Engineer: The target is 3-hydroxybutyryl-CoA dehydratase from a Gammaproteobacteria bacterium: MDAQRYYEDVEVGQPLVERVVTPTRRLAVQFAGASGDFYEIHYDKDFAIQAGFPDVIVHGAQKAAFITQMLTSWMGLDGVLKKVRCSFRGVDFFGVALTCNGKVTAKHIEGNQHCVTREVWMDNARGVRTTLGGGVVVLPSRAGMRVNQPQRAGERR

The starting minibinder is: MANLGDMPLAGSFKDGKVIEARFLLKRPGQPDLYYAMRLEMDDPDSAVLTLEIVTKEEFEAFLAS

Structure prediction before any mutation:
């Protein structure tokens, strides 16, 4: 997301921007190396079948990373991701699209932090909601913006 | 990222697997942010993950443990 969001521009009930990701086995290898999570269920099909799954499964933390990417893209560079919580209610498979969505559920000010609470979820290609969660971001406030910055007066007609 | 191979995974097991990790987010022209991750799993399809900001001191203490 290119435009910076400000606290005052956000409304409760506002949807986040949908993101679709398709996890690949190459990404799983990269994630395993980066995270140190080499549990065989994520890369050894015989192991996954023996564990009762039809194929290797996507790392839960990788799915949280997809949710986090949606949240950080939404908040912009001057935002701060304060908290994410995800509950995983099923497994997902490589090569299958995962659709990330969310909405704003609350706004509050905590000290000098302008906080926006969001509900988030991820649906697989069969429409099953395999990931549920939420998170808090801190957004910049327009109340603190410099007074002598133009509101792009030359661009307003 | 370059230090993920050196990041400790600290875990304790009860009725499931617990994974803890720490992440450093570097931002152009802004202070670094330090995160703690906790993943608590009963099984692969029933798990909870949290990710929260921590202080630099808490981050460094984890890496030293």
């Amino acid at each position: 997301m290119d435009a910076q969001r400000y606290y005052e521009d956000v409304e409760v009930g506002q949807p986040l921007v949908e993101r679709v990701v398709t996890p690949t086995r190459r990404l799983a290898v990269q994630f395993a190396g980066a995270s140190g999570d080499f549990y065989e269920i994520h890369y050894d099909k015989d192991f996954a079948i023996q564990a009762g799954f039809p194929d290797v499964i996507v790392h839960g933390a990788q799915k949280a990373a997809f949710i986090t990417q949606m949240l950080t893209s939404w908040m912009g560079l001057d935002g701060v991701l304060k908290k994410v919580r995800c509950s995983f209610r099923g497994v997902d498979f490589f090569g299958v699209a995962l659709t990330c969505n969310g909405k704003v559920t609350a706004k509050h000010i905590e000290g000098n932090q302008h906080c926006v609470t969001r509900e988030v979820w991820m649906d697989n290609a069969r429409g099953v909601r395999t990931t549920l969660g939420g998170g808090v971001v801190v957004l910049p406030s327009r109340a603190g913006m410099r007074v002598n910055q133009p509101q792009r007066a030359g661009e307003r007609r | 990222m370059a230090n993920l191979g050196d990041m400790p995974l600290a875990g304790s097991f009860k009725d499931g697997k617990v994974i803890e990790a720490r992440f450093l987010l570097k931002r152009p022209g802004q202070p670094d942010l330090y995160y703690a991750m906790r993943l608590e799993m009963d099984d692969p399809d029933s798990a909870v993950l949290t990710l929260e900001i921590v202080t630099k001191e808490e981050f460094e203490a984890f890496l030293a443990s």

All structures and effects on binding here are computed predictions, presumably reasonable guesses but not measurements.

What is the net effect on binding of changing the binder's Q to M at position 30 and V to L at position 48?

Analyst: A large predicted loss, so the starting design stays. There, binder Q30 hydrogen-bonds from a loop to target D78, and V48 in strand 4 rests against target R85. The variant cannot be placed reliably on the target, and neither replacement can be blamed alone.

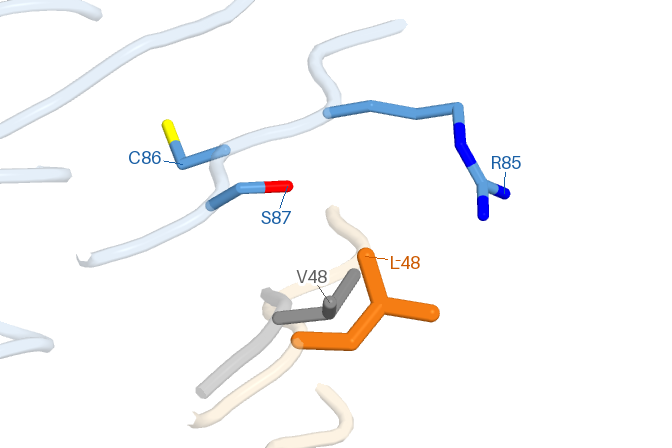
V to L at position 48 near target R85, C86 and S87, with the old side chain gray, the new one orange and target residues blue. Dashes in these pictures mark polar contacts in a single prediction; the discussion ignores those that don't recur across predictions.

Engineer: Does L to I at position 4, with Y to I at position 35, raise, lower or preserve binding?

Analyst: It lowers predicted binding sharply, and both are dropped. Binder loop residue L4 lies against target A34, while Y35 in strand 3 hydrogen-bonds to the backbone of target L81. Isoleucine's side chain cannot make that bond, which may matter, but this variant has no dependable pose to inspect.

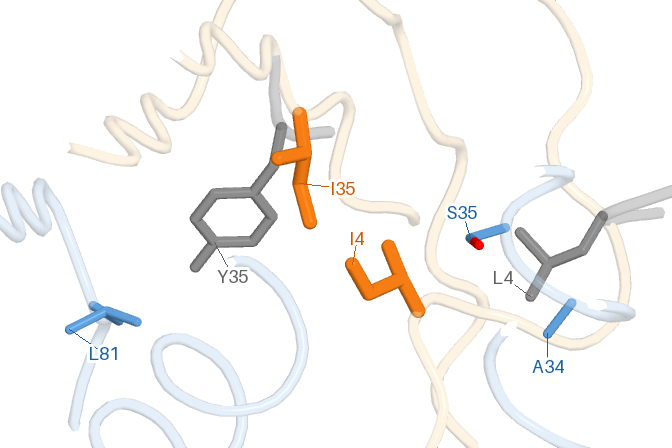
L to I at position 4 and Y to I at position 35, laid onto the earlier pose, with target A34, S35 and L81.

Engineer: What would you expect from L to E at position 39?

Analyst: Expect much stronger binding, probably, and this becomes the running best. In binder strand 3, leucine only grazes target F88, and glutamate grazes G60, A61 and F88, which hardly explains the gain. The benefit may be indirect: binder L4 now meets target A64 and A65, and binder S12 hydrogen-bonds to the backbone of target S35.

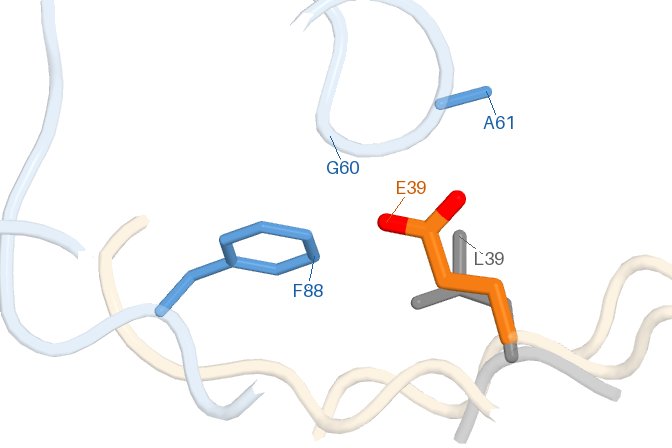
L to E at position 39, with target G60, A61 and F88.

Engineer: Give me a verdict on L to F at position 4: tighter, looser or the same?

Analyst: About the same, as modelled, so leucine stays. The ring keeps leucine's contacts with target A64 and A65 and reaches T68, while binder A2 loses target A34. This helical surface seems to accept a larger hydrophobic group without rewarding it.

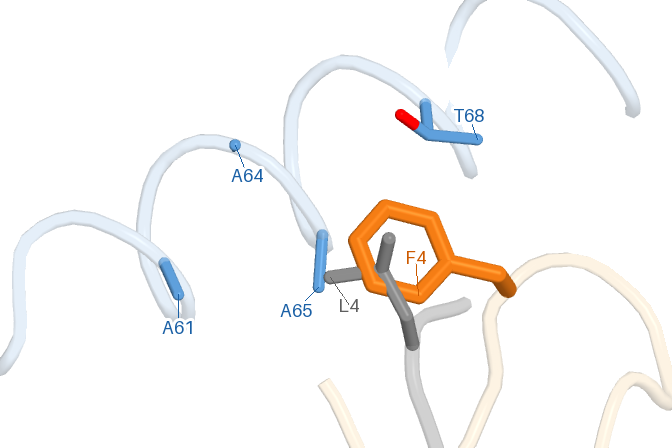
L to F at position 4, with target A61, A64, A65 and T68.

Engineer: Does A to L at position 47 weaken the interaction?

Analyst: Yes, it is predicted to, so alanine stays. Either residue in binder strand 4 touches target F88 and pairs with its backbone, but leucine shifts the pose, perhaps through bulk. Binder D42 gains a salt bridge to target R85, yet binder L4 loses target A64 and A65, and binder E39 approaches the similarly charged target D37.

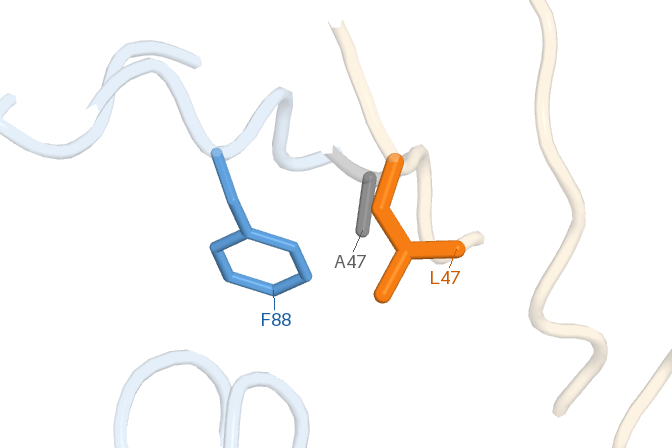
A to L at position 47, with target F88.

Engineer: Do L to Y at position 25 and D to R at position 45 make it bind better?

Analyst: Yes, predicted binding goes up, and both join the running best. Binder L25 in strand 2 has no steady contact, whereas tyrosine brushes target T72, M75 and L77. In the loop, arginine keeps aspartate's contact with target F53 and backbone bond to G90, though it stops packing against G90. Binder R27 gains hydrogen bonds to the backbone of target L77 and G79, and binder P44 reaches target I57. The credit cannot be divided between the replacements.

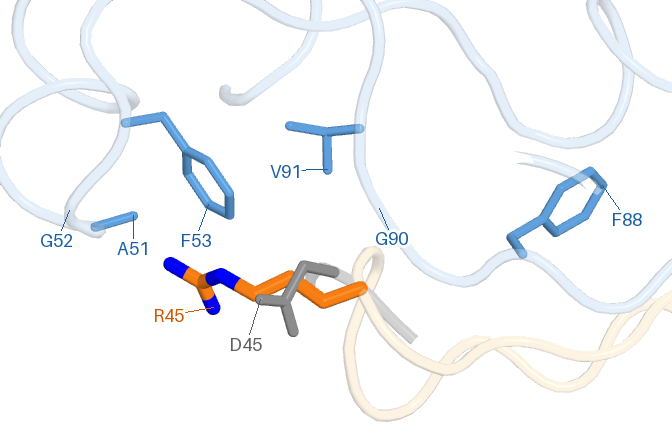
D to R at position 45, with target residues including F53, G90 and V91.

Engineer: What is the net effect of L to F at position 4 with L to H at position 33?

Analyst: Essentially none in the prediction, so neither is kept. Binder F4 adds target A61 and T68, and histidine in strand 3 sits against target V80 as leucine does. Binder M37 and E39 lose target A61 and G60 respectively, so gains and losses may cancel.

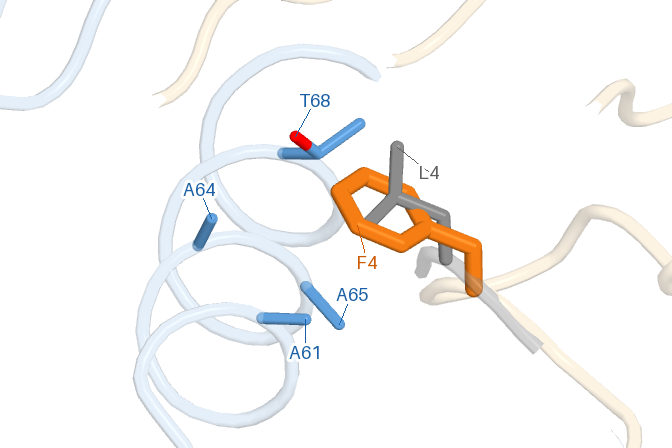
L to F at position 4, with target A61, A64, A65 and T68.

Engineer: Does Q to R at position 30 raise, lower or preserve binding?

Analyst: It preserves predicted binding, and glutamine stays. The hydrogen bond to target D78 becomes a salt bridge, with added packing against target L77. Either polar partner seems to satisfy D78, perhaps because the cost of taking charges out of water offsets their attraction.

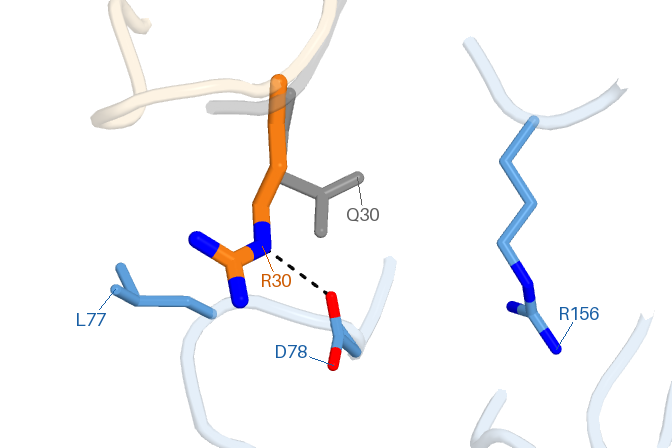
Q to R at position 30, with target L77, D78 and R156.

Engineer: What would you expect from S to I at position 12 plus L to H at position 33?

Analyst: Expect roughly unchanged binding, so the running best stands. In binder strand 1, isoleucine trades serine's hydrogen bond to the backbone of target S35 for packing against that residue, apparently an even exchange. Binder H33 maintains the contact with target V80.

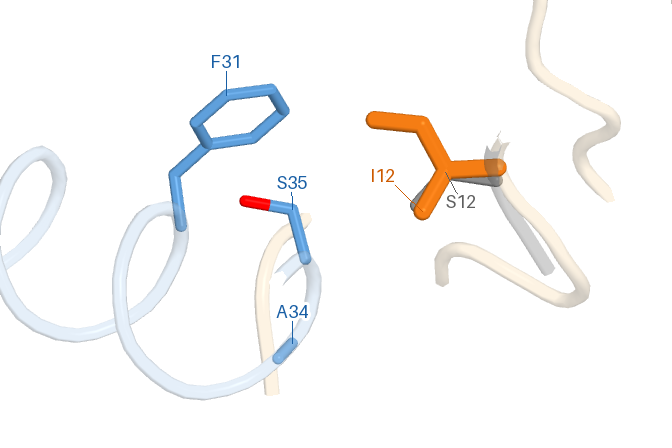
S to I at position 12, with target F31, A34 and S35.

Engineer: Tighter, looser or the same with L to F at position 4 and K to P at position 14?

Analyst: Looser, by prediction, and both are dropped. Binder F4 touches target T68 instead of A64 and A65. Binder K14's salt bridge to target D37 disappears, with proline only skimming target G36. Since F4 alone is neutral, suspicion falls on proline, which removes a charge and may distort strand 1, though it is not tried alone.

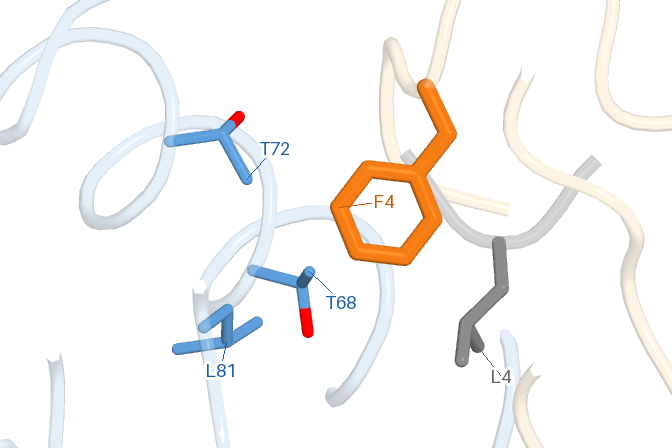
L to F at position 4, the old binder laid onto the new pose, with target T68, T72 and L81.

Engineer: Does L to H at position 33 by itself weaken the interaction?

Analyst: No, the modelled interaction is essentially unaffected, and leucine stays. Both side chains lean on target V80. As the earlier paired rounds suggest, this contact seems to tolerate a more polar ring.

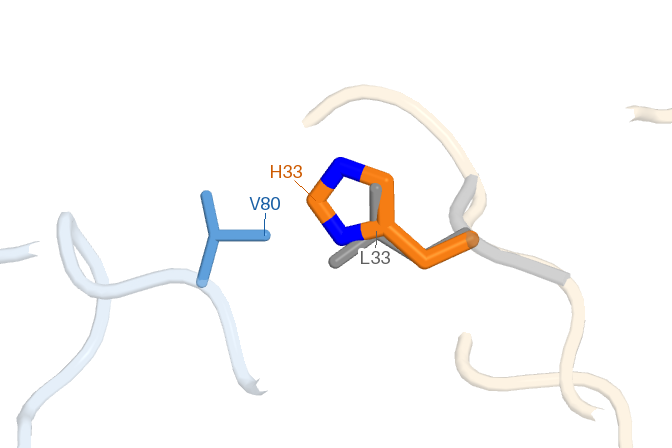
L to H at position 33, with target V80.

Engineer: Do E to D at position 40 and T to I at position 50 improve binding?

Analyst: No, it is predicted to bind far worse, and neither is kept. Binder E40 in strand 3 has no steady target contact, while T50 in strand 4 lies against target R85. The variant has no reliable placement, so its contacts cannot explain the loss.

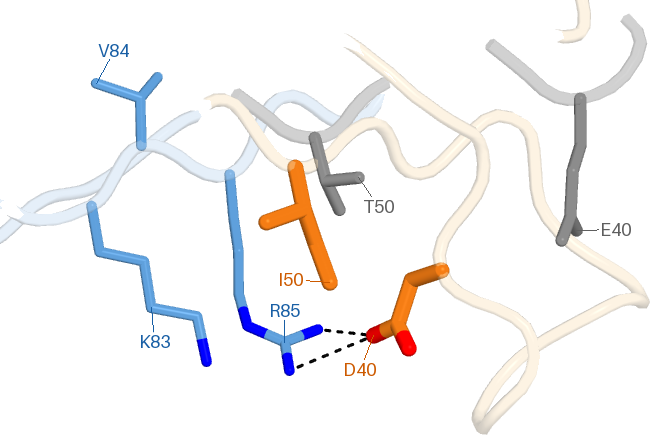
T to I at position 50 and E to D at position 40, with target K83, V84 and R85.

Engineer: What is the net effect of pairing S to I at position 12 with E to D at position 40?

Analyst: A net loss in computed binding, so both are dropped. Binder I12 again swaps a hydrogen bond for packing at target S35, and binder L9 loses target A34. Because I12 is tolerated in an earlier round, binder D40 is the likelier cause. Like glutamate, it has no steady target contact, so any effect is presumably indirect.

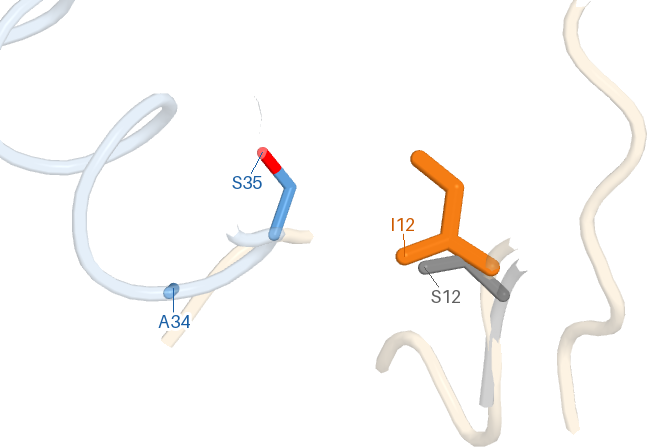
S to I at position 12, with target A34 and S35.

Engineer: Does L to R at position 49 raise, lower or preserve binding?

Analyst: It lowers predicted binding greatly, so leucine stays. From binder strand 4, L49 nestles against target A61, A64 and F88. Arginine keeps the backbone bond to target C86 but exchanges A64 for G60, putting a charge in a nonpolar patch. That probably unsettles the wider interface, as binder S12 and K14 lose their bonds to target S35 and D37.

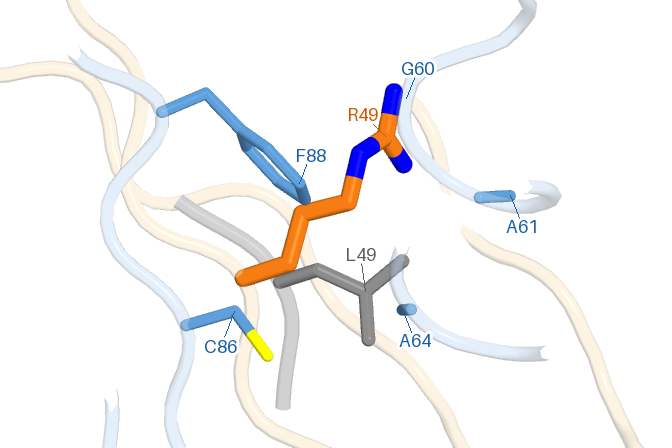
L to R at position 49, with target G60, A61, A64, C86 and F88.

Engineer: What would you expect from Y to H at position 35?

Analyst: Expect weaker binding, likely, so tyrosine stays. Histidine still touches target L81 but loses the hydrogen bond to its backbone, presumably because it cannot reach as far as tyrosine's hydroxyl. New contacts from binder L4 and G5 to target T68 do not appear to compensate.

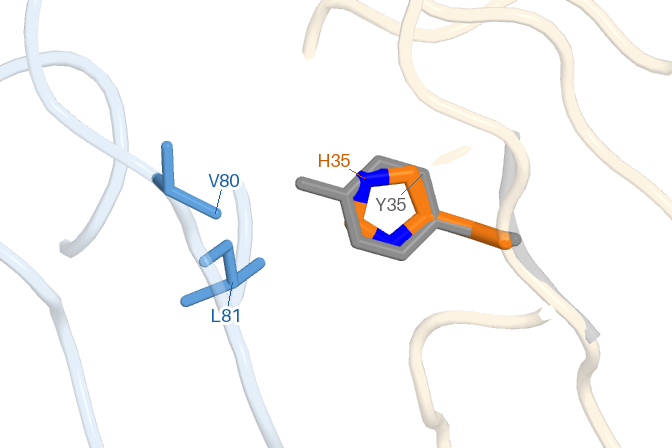
Y to H at position 35, with target V80 and L81.

Engineer: What is your verdict on P to I at position 44 with L to F at position 49?

Analyst: Looser, as modelled, and neither is kept. In the binder loop, isoleucine retains target F53 but loses I57. Binder F49 trades packing against target A61 for C86, and binder S46 loses its backbone bond to target F88. A floppier loop or a crowded strand could each be responsible.

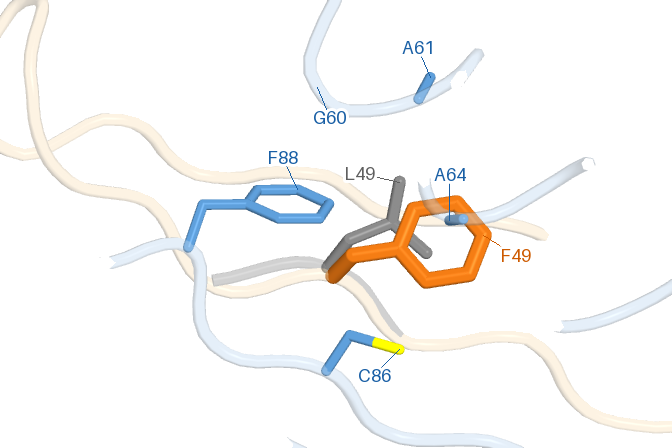
L to F at position 49, with target G60, A61, A64, C86 and F88.

Engineer: Does Q to I at position 30 weaken the interaction?

Analyst: Yes, severely in the prediction, so glutamine stays. Isoleucine gives up the hydrogen bond to target D78 and scarcely reaches L77, while binder L4 and L9 lose contacts with the target's helices. With arginine tolerated and methionine part of a losing pair, this position seems to need a hydrogen-bond donor.

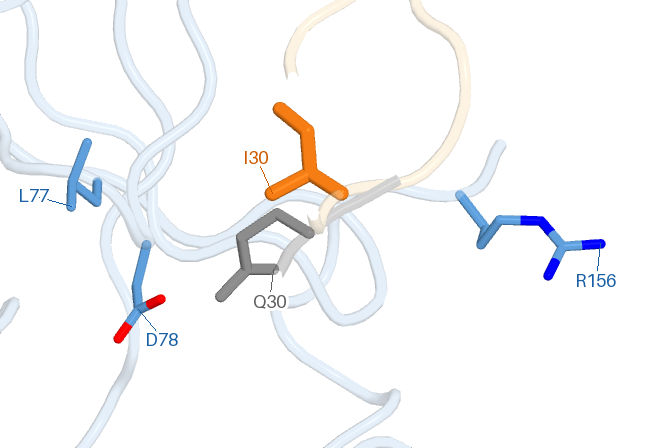
Q to I at position 30, with target L77, D78 and R156.

Engineer: Do A to V at position 47 and V to R at position 48 make it bind better?

Analyst: No, predicted binding is worse, and the running best stands. Binder V47 keeps alanine's contacts with target F88. At position 48, valine's light contacts along target R85 to F88 shrink to C86 with arginine. Binder S46 loses its backbone bond to target F88, and binder E39 nears target D37. That repulsion also appears with leucine at 47, suggesting a problem with bulk, though arginine may contribute.

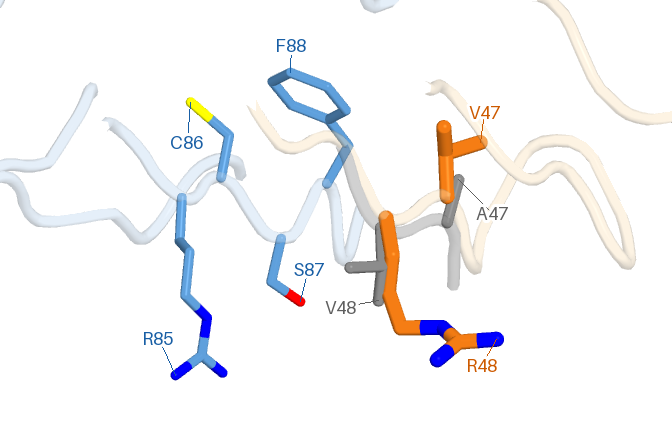
A to V at position 47 and V to R at position 48, with target R85, C86, S87 and F88.

Engineer: Which design is best overall?

Analyst: The one combining L to E at position 39, L to Y at position 25 and D to R at position 45. It has a confidently modelled interface and is predicted to bind far better than the start: MANLGDMPLAGSFKDGKVIEARFLYKRPGQPDLYYAMREEMDDPRSAVLTLEIVTKEEFEAFLAS

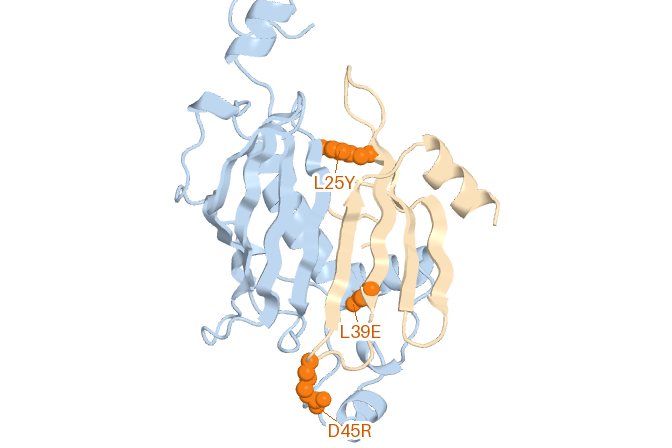
The whole final complex, target pale blue and binder pale orange, with side chains that differ from the start as orange spheres.

Engineer: What does this target want from a binder?

Analyst: The predictions favor backbone pairing along target K82 to G90, carried by binder R45, S46, A47, L49, L51 and I53. Within that stretch they favor a small alanine at 47, and leucine at 49 against the target's nonpolar A61, A64 and F88.

Around it, they favor glutamine or arginine at binder position 30 for target D78, tyrosine at 35 for the backbone of target L81, and probably lysine at 14 for target D37. Binder E39 and the Y25 and R45 pair help, possibly by improving contacts elsewhere. Position 4 accepts leucine or phenylalanine, and 33 accepts leucine or histidine.

They argue against a hydrophobic residue at binder position 30, a shorter side chain at 35, extra bulk at 47 and arginine at 49. Proline at 14, aspartate at 40 and isoleucine at 50 also look risky, though each appears only alongside another replacement.